# Side chains at the interface of a chorismate mutase minibinder

Our target is chorismate mutase from Vagococcus, an enzyme that converts chorismate to prephenate. The sequence we use may be just one domain of the protein.

Target sequence: MLSQERREIDEIDQEIVSLLEKRLTVVNRVAKVKVCNQLEVHDAKREAEVFSKIKSYISKPDYEEIILALYQEMMILSKAYQAKVTKTKK

Starting binder, a 94-residue minibinder: GKEEEKKVEELTEISEIFVKFSNQMVKLLNTDDKKKKKKYRKEIKKLEKLMKKYGDKQIELIEEFKNSKDHTIRFAAKNAKSDYEIALDYKKFQ

This is the structural model for those sequences.
């Protein structure tokens, strides 16, 4: 009875995973560039700026709380992963 | 209020100590230059003293704000907890 809705969710999930992979790829590339140039990898001001930008992208107020909660956890996990990858050259 | 704003500012300021420590550790672990290593170790020692001095206060501030209804304050507290934990993890590599 929900086969169309489930197919729509499956398609959206594929897009979300693809975008997550793309985001992690860029984050890792930025981290590697910073390591190679002796720059500071961990940047709390930038993290606050990114979170503020996410708030500005949300157009449906009913989704604000859940989207910010999801993005908060993603950013925290991404930072932990970034710390892991910067412990080794290359 | 004004008391809350002061505490959130303090949370952020203390978190910068942990972030600076982590950044110096990254630099130390990713250089072969002996002069740079000596410089980074000196700074790391200074930051460790500050982390010991303010660590308990930071834990108190994180616990106070981690469930704030204000999205920005809640993010700051959870991010500060992450910075605290990341710094302690880097400390293992000394």
């Amino acid at each position: 009875m929900l086969s169309q809705e489930r197919r729509e969710i499956d398609e959206i999930d594929q897009e979300i995973v693809s975008l997550l992979e793309k985001r992690l790829t860029v984050v890792n590339r930025v981290a590697k560039v910073k390591v190679c140039n002796q720059l500071e990898v961990h940047d709390a001001k930038r993290e606050a700026e990114v979170f503020s930008k996410i708030k500005s992208y949300i157009s449906k107020p009913d989704y604000e709380e859940i989207i910010l909660a999801l993005y908060q956890e993603m950013m925290i996990l991404s930072k932990a992963y970034q710390a892991k990858v910067t412990k080794t050259k290359k | 209020g004004k008391e809350e704003e002061k505490k959130v500012e303090e949370l952020t300021e203390i978190s910068e100590i942990f972030v600076k420590f982590s950044n110096q550790m990254v630099k130390l672990l990713n250089t072969d230059d002996k002069k740079k290593k000596k410089k980074y170790r000196k700074e790391i020692k200074k930051l460790e003293k500050l982390m010991k001095k303010y660590g308990d206060k930071q834990i108190e501030l994180i616990e106070e704000f981690k469930n704030s209804k204000d999205h920005t304050i809640r993010f700051a507290a959870k991010n500060a907890k992450s910075d605290y934990e990341i710094a302690l993890d880097y400390k293992k590599f000394q």

The site on the target includes a loop from Gln38 to His42 and helical surfaces on either side, notably from Ala44 to Lys55 and from Leu68 to Lys87. The binder's first helix lies along the loop, its second reaches Gln38, and its third runs across the helical surfaces.

Every structure and outcome here is computed from a model of the interface, and none is measured. We compare each mutant with the baseline, meaning the best design up to that point.

## K78L

In the K78L mutant, the binder's predicted hold on the target is essentially unchanged. Lys78, on the binder's third helix, forms a salt bridge with the target's Glu73, whereas leucine rests against the target's Gln72. The new packing may offset the lost charge pair, or neither may matter much. We keep the baseline.

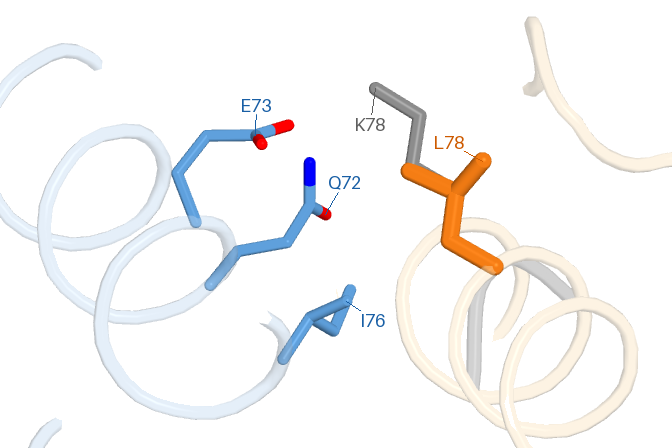
K78L is shown near the target's Gln72, Glu73 and Ile76, with the old side chain gray, the new one orange and target residues blue. Each close-up shows one of several predicted models, with close polar atoms joined by dashes; the discussion ignores those that don't recur across predictions.

## E16D and F75Y

If we introduce E16D and F75Y, we expect steady binding. Position 16, on the first helix, has no lasting target contact either way. Phe75, on the third, lies against the target's Phe51, Gln72 and Met75, while tyrosine contacts Gln72 and Ile76. Perhaps keeping an aromatic ring makes that shift tolerable. Neither replacement is adopted.

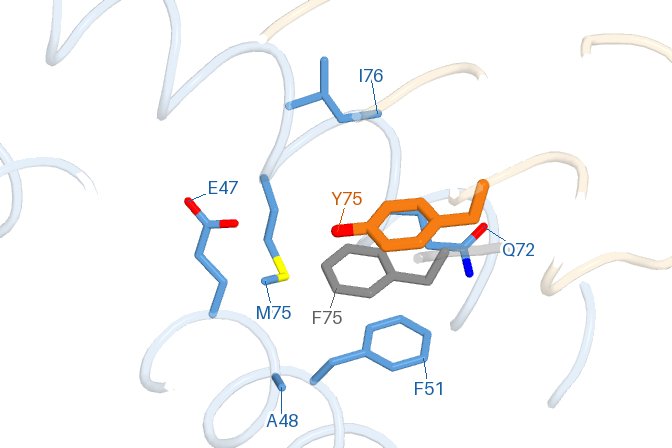
F75Y is shown with the target's Phe51, Gln72, Met75 and Ile76.

## S22D

With S22D, the model says the binder may well bind just as before. Ser22, on the first helix, only grazes the target's His42, and aspartate packs against it. Meanwhile the binder's Tyr90 loses hold of the target's Ala83, so gain and loss may cancel. The baseline stands.

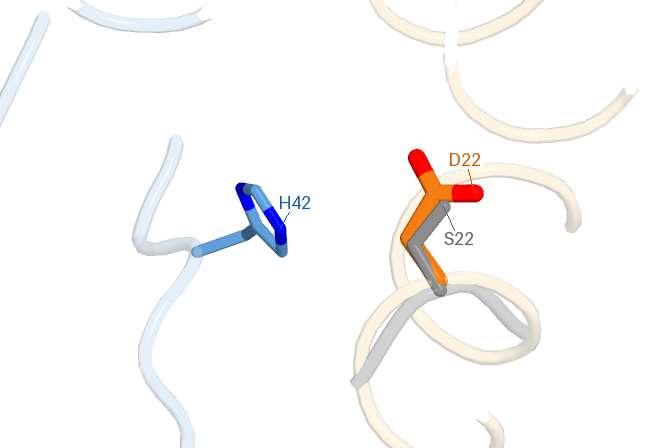
S22D is shown beside the target's His42.

## Y90L

Our model estimates that Y90L diminishes binding. Tyr90, late in the third helix, packs against the target's Ala83 and Lys87 and hydrogen-bonds to His42, Thr86 and the Ala83 backbone. Leucine has neither the broad ring nor the hydroxyl, which plausibly explains the drop, though the mutant cannot be placed reliably on the target. Tyrosine stays.

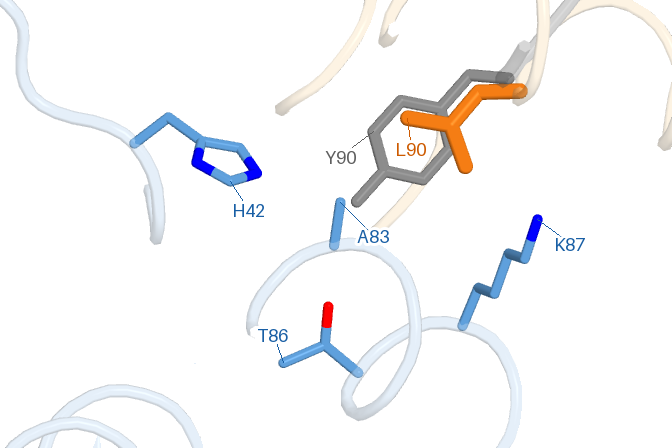
Y90L is shown with the target's His42, Ala83, Thr86 and Lys87.

## V26T

The model suggests that V26T leaves affinity about where it was. Val26, on the first helix, rests on the target's Thr86. Threonine, similar in shape but more polar, only brushes that residue and its neighbors. The binder's Tyr90 also lets go of the target's His42 and Ala83, so those contacts seem dispensable here. We keep valine.

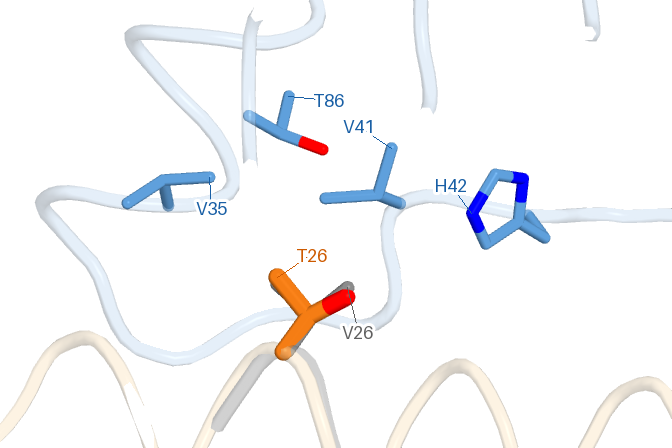
V26T is shown among the target's Val35, Val41, His42 and Thr86.

## N23D and V26I

What happens to predicted binding with N23D and V26I is that it goes down. The binder's Asn23 packs against the target's Glu40 and His42 and hydrogen-bonds to the backbone of Val41 and His42. Aspartate gives up the amide's hydrogen-bond donor and brings negative charge near Glu40, while isoleucine adds bulk at position 26. Either could be responsible, and the mutant's position on the target is uncertain. We take neither.

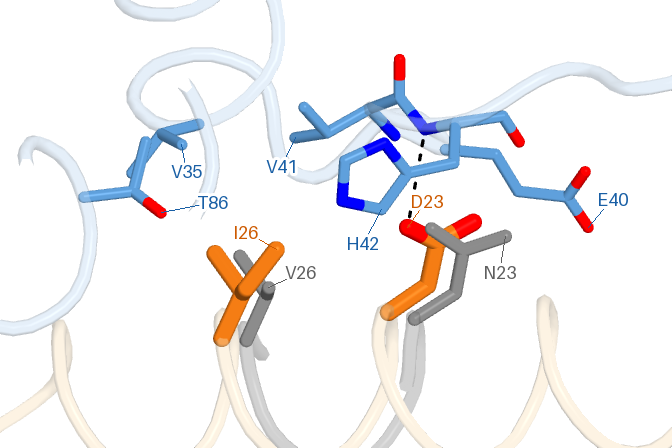
N23D and V26I are shown with the target's Glu40, Val41, His42 and Thr86.

## H71S and N79S

In the mutant with H71S and N79S, the binder's modelled hold is stronger. Both positions lie on the third helix. His71 contacts the target's Glu65 and Leu68, whereas Ser71 hydrogen-bonds to Lys55. Like Asn79, Ser79 hydrogen-bonds to the target's Glu47 and Lys79, and it adds a backbone hydrogen bond with that lysine. Small polar side chains may let the helix settle better, although we cannot divide the credit. Both enter the baseline.

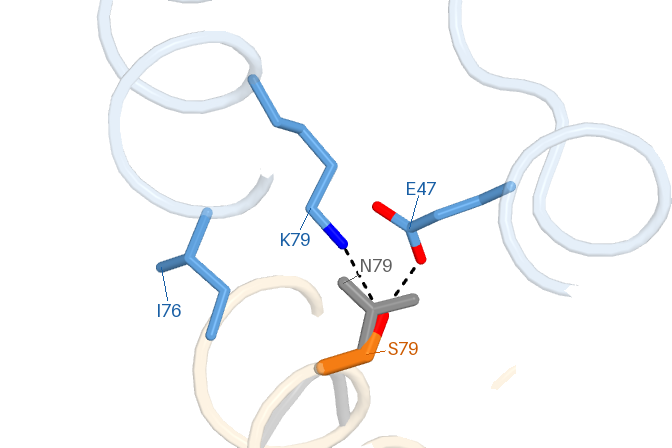
N79S is shown with the target's Glu47, Ile76 and Lys79.

## F93D

If we introduce F93D, what we see in the prediction is tighter binding. Phe93, at the binder's far end, leans on the target's Lys87. Aspartate keeps that packing and adds a salt bridge, so matching the lysine's charge is the likely benefit. The gain comes even though the binder's Arg74 loses its salt bridge to the target's Glu65. We carry F93D forward.

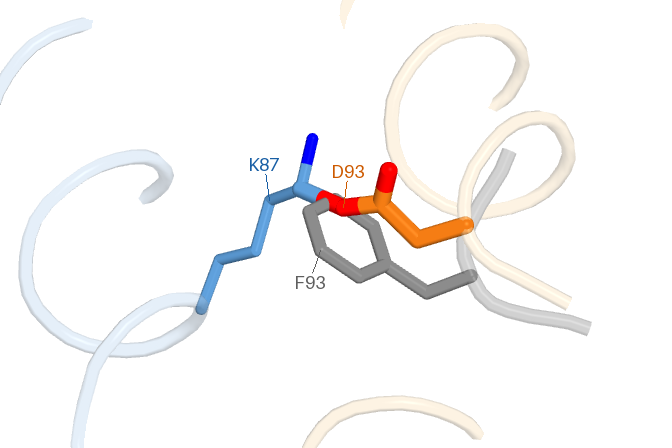
F93D is shown beside the target's Lys87.

## K27E, K36S and D89E

With K27E, K36S and D89E, the binder is expected to bind less avidly. On the first helix, Lys27 skims the target's loop, and glutamate packs against Gln38, bringing negative charge toward Glu40. On the second, Ser36 loses the lysine's faint contact with Gln38, and the binder's Tyr40 loses its hydrogen bond there. Glu89 preserves the aspartate's salt bridge to the target's Lys87. Disturbance at the loop is a plausible cause, but no replacement is isolated, and none is kept.

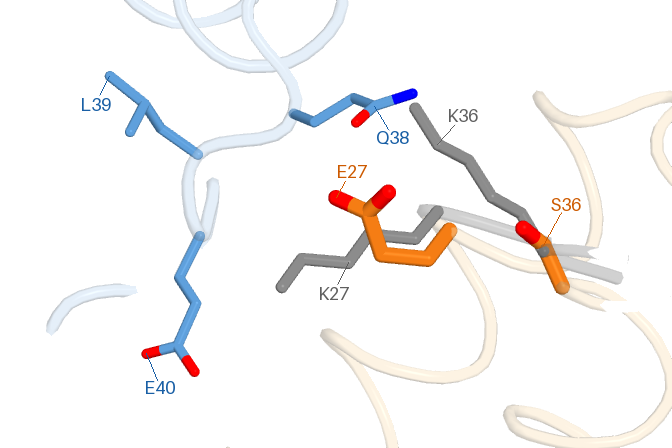
K27E and K36S are shown with the target's Gln38, Leu39 and Glu40.

## V26I

Our model estimates that V26I alone does not appreciably change binding. In this baseline, Val26 makes only glancing contacts, while the larger isoleucine reaches the target's Val41. Since isoleucine fits, suspicion for the earlier N23D and V26I result shifts toward N23D, although the baseline has changed since then. For now, valine remains.

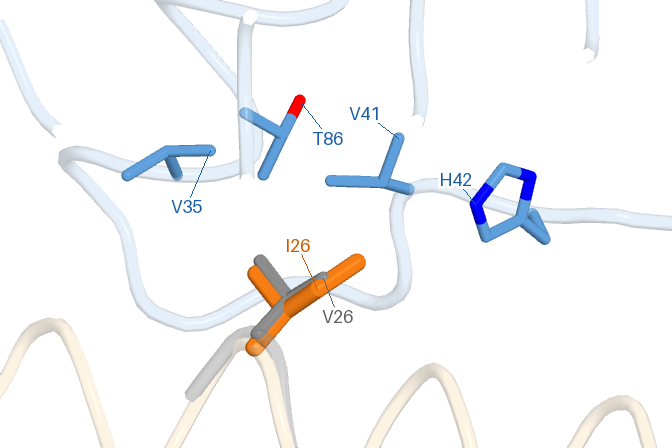
V26I is shown among the target's Val35, Val41, His42 and Thr86.

## T72E

The model suggests that T72E leaves affinity much as it was. Thr72, on the third helix, hydrogen-bonds to the target's Lys55. The longer glutamate instead lies against Phe51 and hydrogen-bonds to Ser52, while the binder's Ser71 loses its own bond to Lys55. This looks like an even trade, and the baseline stays.

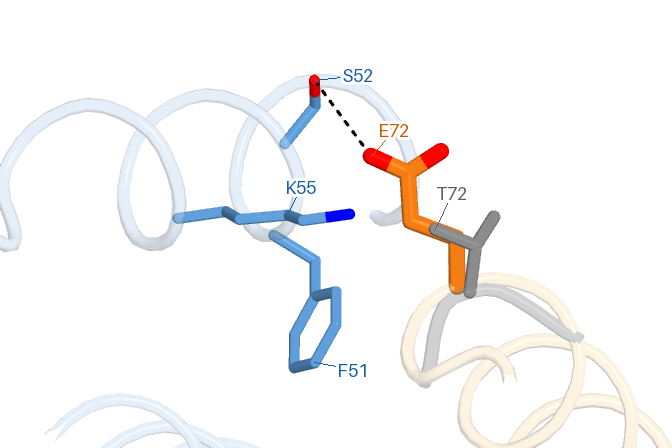
T72E is shown with the target's Phe51, Ser52 and Lys55.

## K52E, T72E and S82A

With K52E, T72E and S82A, computed binding stays put. The binder's Glu72 makes the same trade we just saw. Its position 52, on the second helix, has no stable target contact with either charge, and position 82 only skirts the target's Ile76 and Lys79 as serine or alanine. Both seem peripheral, and we adopt none of these.

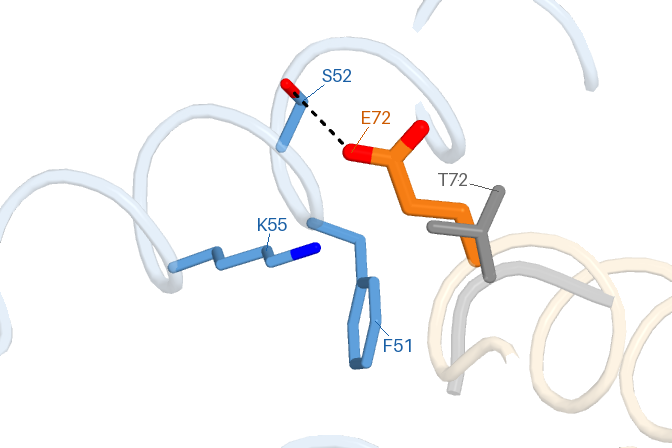
T72E is shown in this mutant beside the target's Phe51, Ser52 and Lys55.

## N23S and T72W

In the mutant with N23S and T72W, the predicted hold is far weaker. Serine may be too short to reproduce the bonds from the binder's Asn23 to the target's loop backbone. Tryptophan puts a bulky ring where Thr72 bonds to the target's Lys55, and could crowd that surface. With no dependable bound structure, we cannot separate these ideas. Both replacements are dropped.

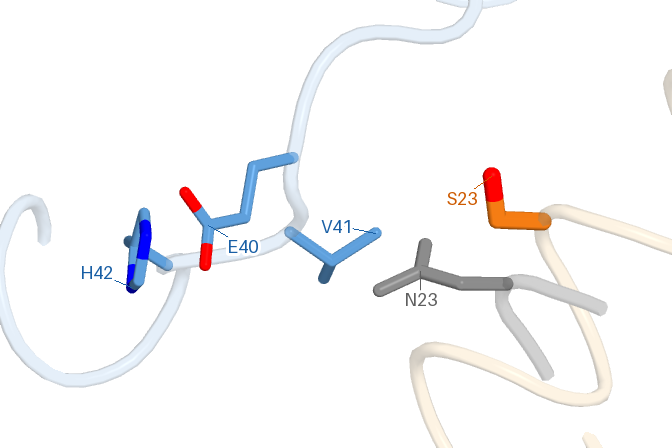
N23S is shown with the target's Glu40, Val41 and His42.

## V26I, L29N and T72E

If we introduce V26I, L29N and T72E, the model gives us tighter binding. Ile26 packs against the target's Val41 and Thr86, and Glu72 exchanges threonine's bond to Lys55 for contact with Phe51. On the first helix, Leu29 skims the target's Lys87 and Lys89, whereas asparagine rests on Lys90. The binder's Lys27 also gains a salt bridge to the target's Glu40.

V26I and T72E each made little difference alone, so the gain may come from L29N or from the combination. All three join the baseline.

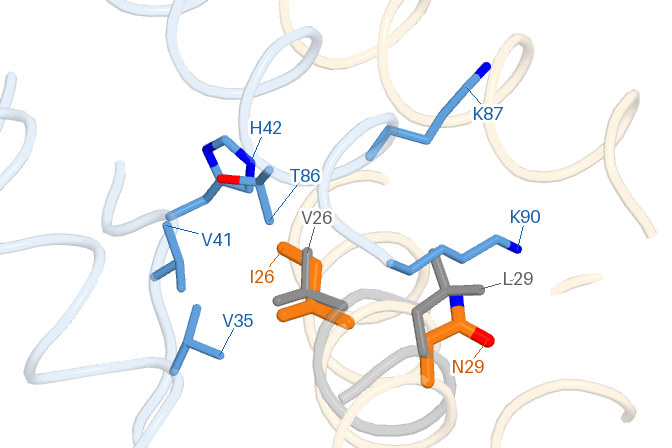
V26I and L29N are shown with the target's Val41, Thr86, Lys87 and Lys90.

## F75I, S79T and I86L

With F75I, S79T and I86L, the binder is predicted to bind much less avidly. All three sit on the third helix. Phe75 covers the target's Glu47, Phe51, Gln72 and Met75, but isoleucine retains only Gln72. Thr79 bonds to the target's Gln72, abandoning serine's partners Glu47 and Lys79. Leu86 meets the target's His42, where isoleucine lay on Lys79 and Ala83. The helix seems to sit differently, though we cannot blame any one replacement. The baseline stands.

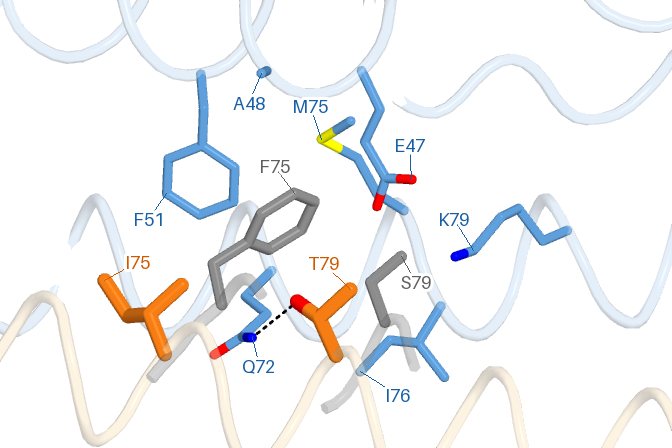
F75I and S79T are shown with the target's Glu47, Phe51, Gln72, Met75 and Lys79.

## S82A and A87S

Our model estimates that S82A and A87S leave binding about level. On the third helix, position 82 again stays at the fringe of the target's Ile76 and Lys79, and position 87 has no persistent contact before or after. Removing or adding a hydroxyl seems to matter little at such spots. Neither is kept.

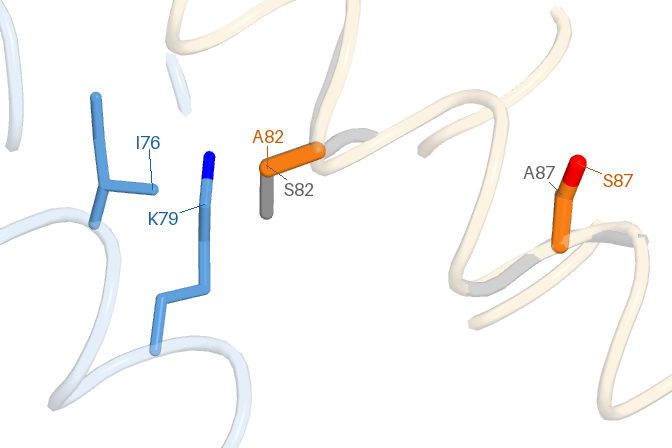
S82A and A87S are shown with the target's Ile76 and Lys79.

## F75M

The model suggests that F75M leaves affinity far lower than before. Methionine still reaches the target's Phe51 and Gln72, but loses the ring's contacts with Glu47 and Met75. The binder's Val19, Lys27 and Glu72 lose packing too. This single replacement indicates that being hydrophobic is not enough here. Since tyrosine was tolerated and the isoleucine mutant fared badly, a flat aromatic ring is probably what counts. Phenylalanine stays.

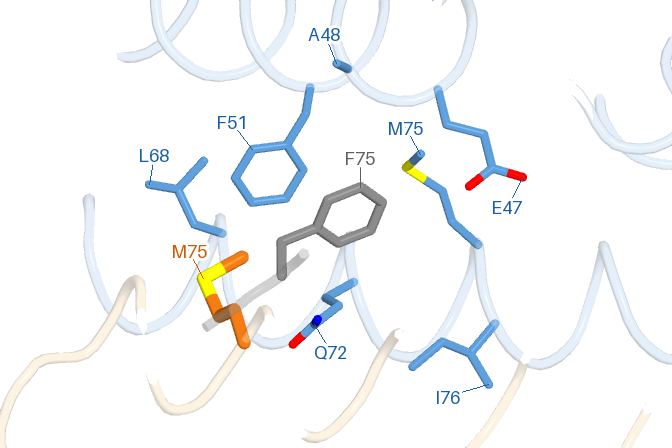
F75M is shown with the target's Glu47, Phe51, Gln72 and Met75.

## S15N

What happens to predicted binding with S15N is that it goes up. Ser15, on the first helix, has no regular target contact, and the longer asparagine just grazes the target's Ala44. So faint a contact does not really explain the gain. S15N enters the baseline.

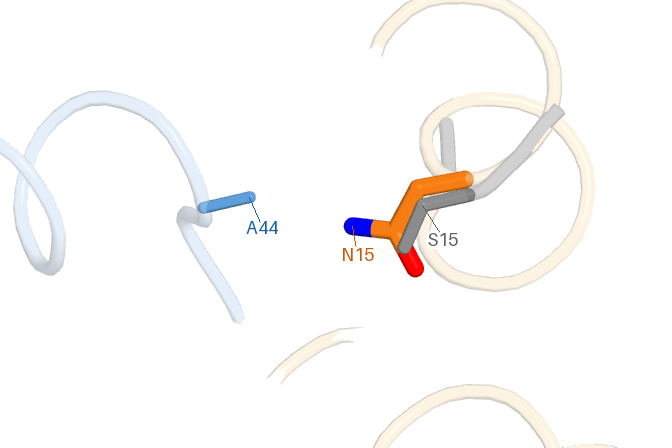
S15N is shown beside the target's Ala44.

## Q24D and K36L

In the mutant with Q24D and K36L, the computed hold is about the same. The binder's Gln24 and Lys36 only brush the target's Glu40 and Gln38, respectively, and neither new side chain keeps a lasting contact. There was apparently little to lose, and we retain the baseline.

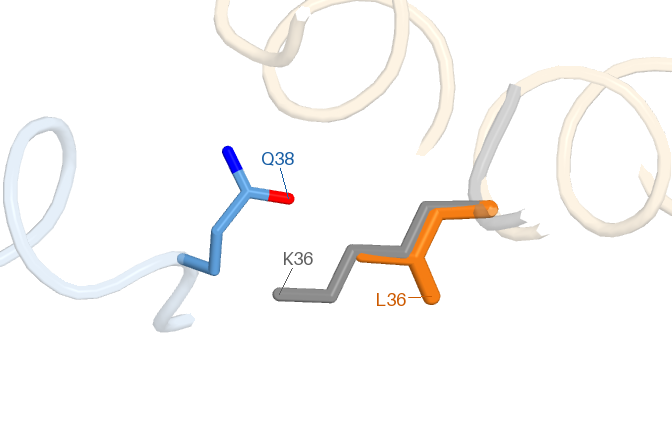
K36L is shown beside the target's Gln38.

## The resulting design

The best design carries S15N, V26I, L29N, H71S, T72E, N79S and F93D. Its predicted binding is far better than that of the starting design, and its interface is modelled with confidence.

Final sequence: GKEEEKKVEELTEINEIFVKFSNQMIKLNNTDDKKKKKKYRKEIKKLEKLMKKYGDKQIELIEEFKNSKDSEIRFAAKSAKSDYEIALDYKKDQ

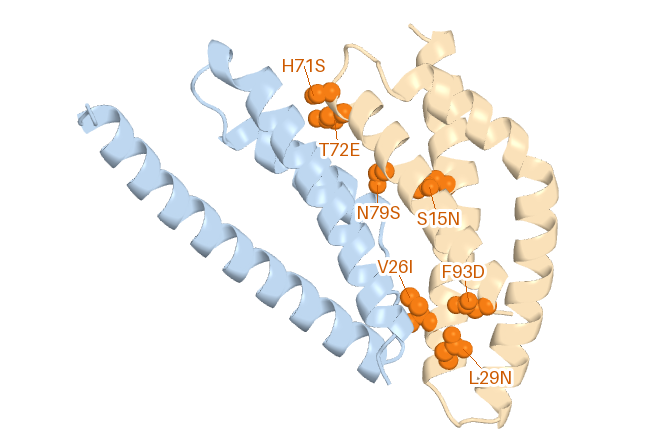
The whole final complex is shown with the target pale blue, the binder pale orange and the side chains that differ from the start as orange spheres.

## What this target wants from a binder

On the target's helices, the predictions favor an aromatic ring at binder position 75, against Phe51, Gln72 and Met75. They also favor a small polar side chain at 79, bonding to the target's Glu47 and Lys79, with Ile86 packing nearby, though neither position was tested alone. Around the target's Lys87, they favor the binder's Tyr90 for packing and acidic side chains at 89 and 93, with the clearest evidence for Asp93.

At the target's loop, the favored arrangement has the binder's Asn23 bonding to the backbone, Ile26 against Val41, and Lys20 and Lys27 pairing with Glu40. The binder's Ser71, Asn29, Ile26 and Glu72 are supported only in combinations, and Asn15 helps for reasons we cannot see.

The predictions argue against methionine at binder position 75 and leucine at 90. More tentatively, because these came with other replacements, they discourage isoleucine at 75, aspartate or serine at 23, glutamate at 27 and tryptophan at 72.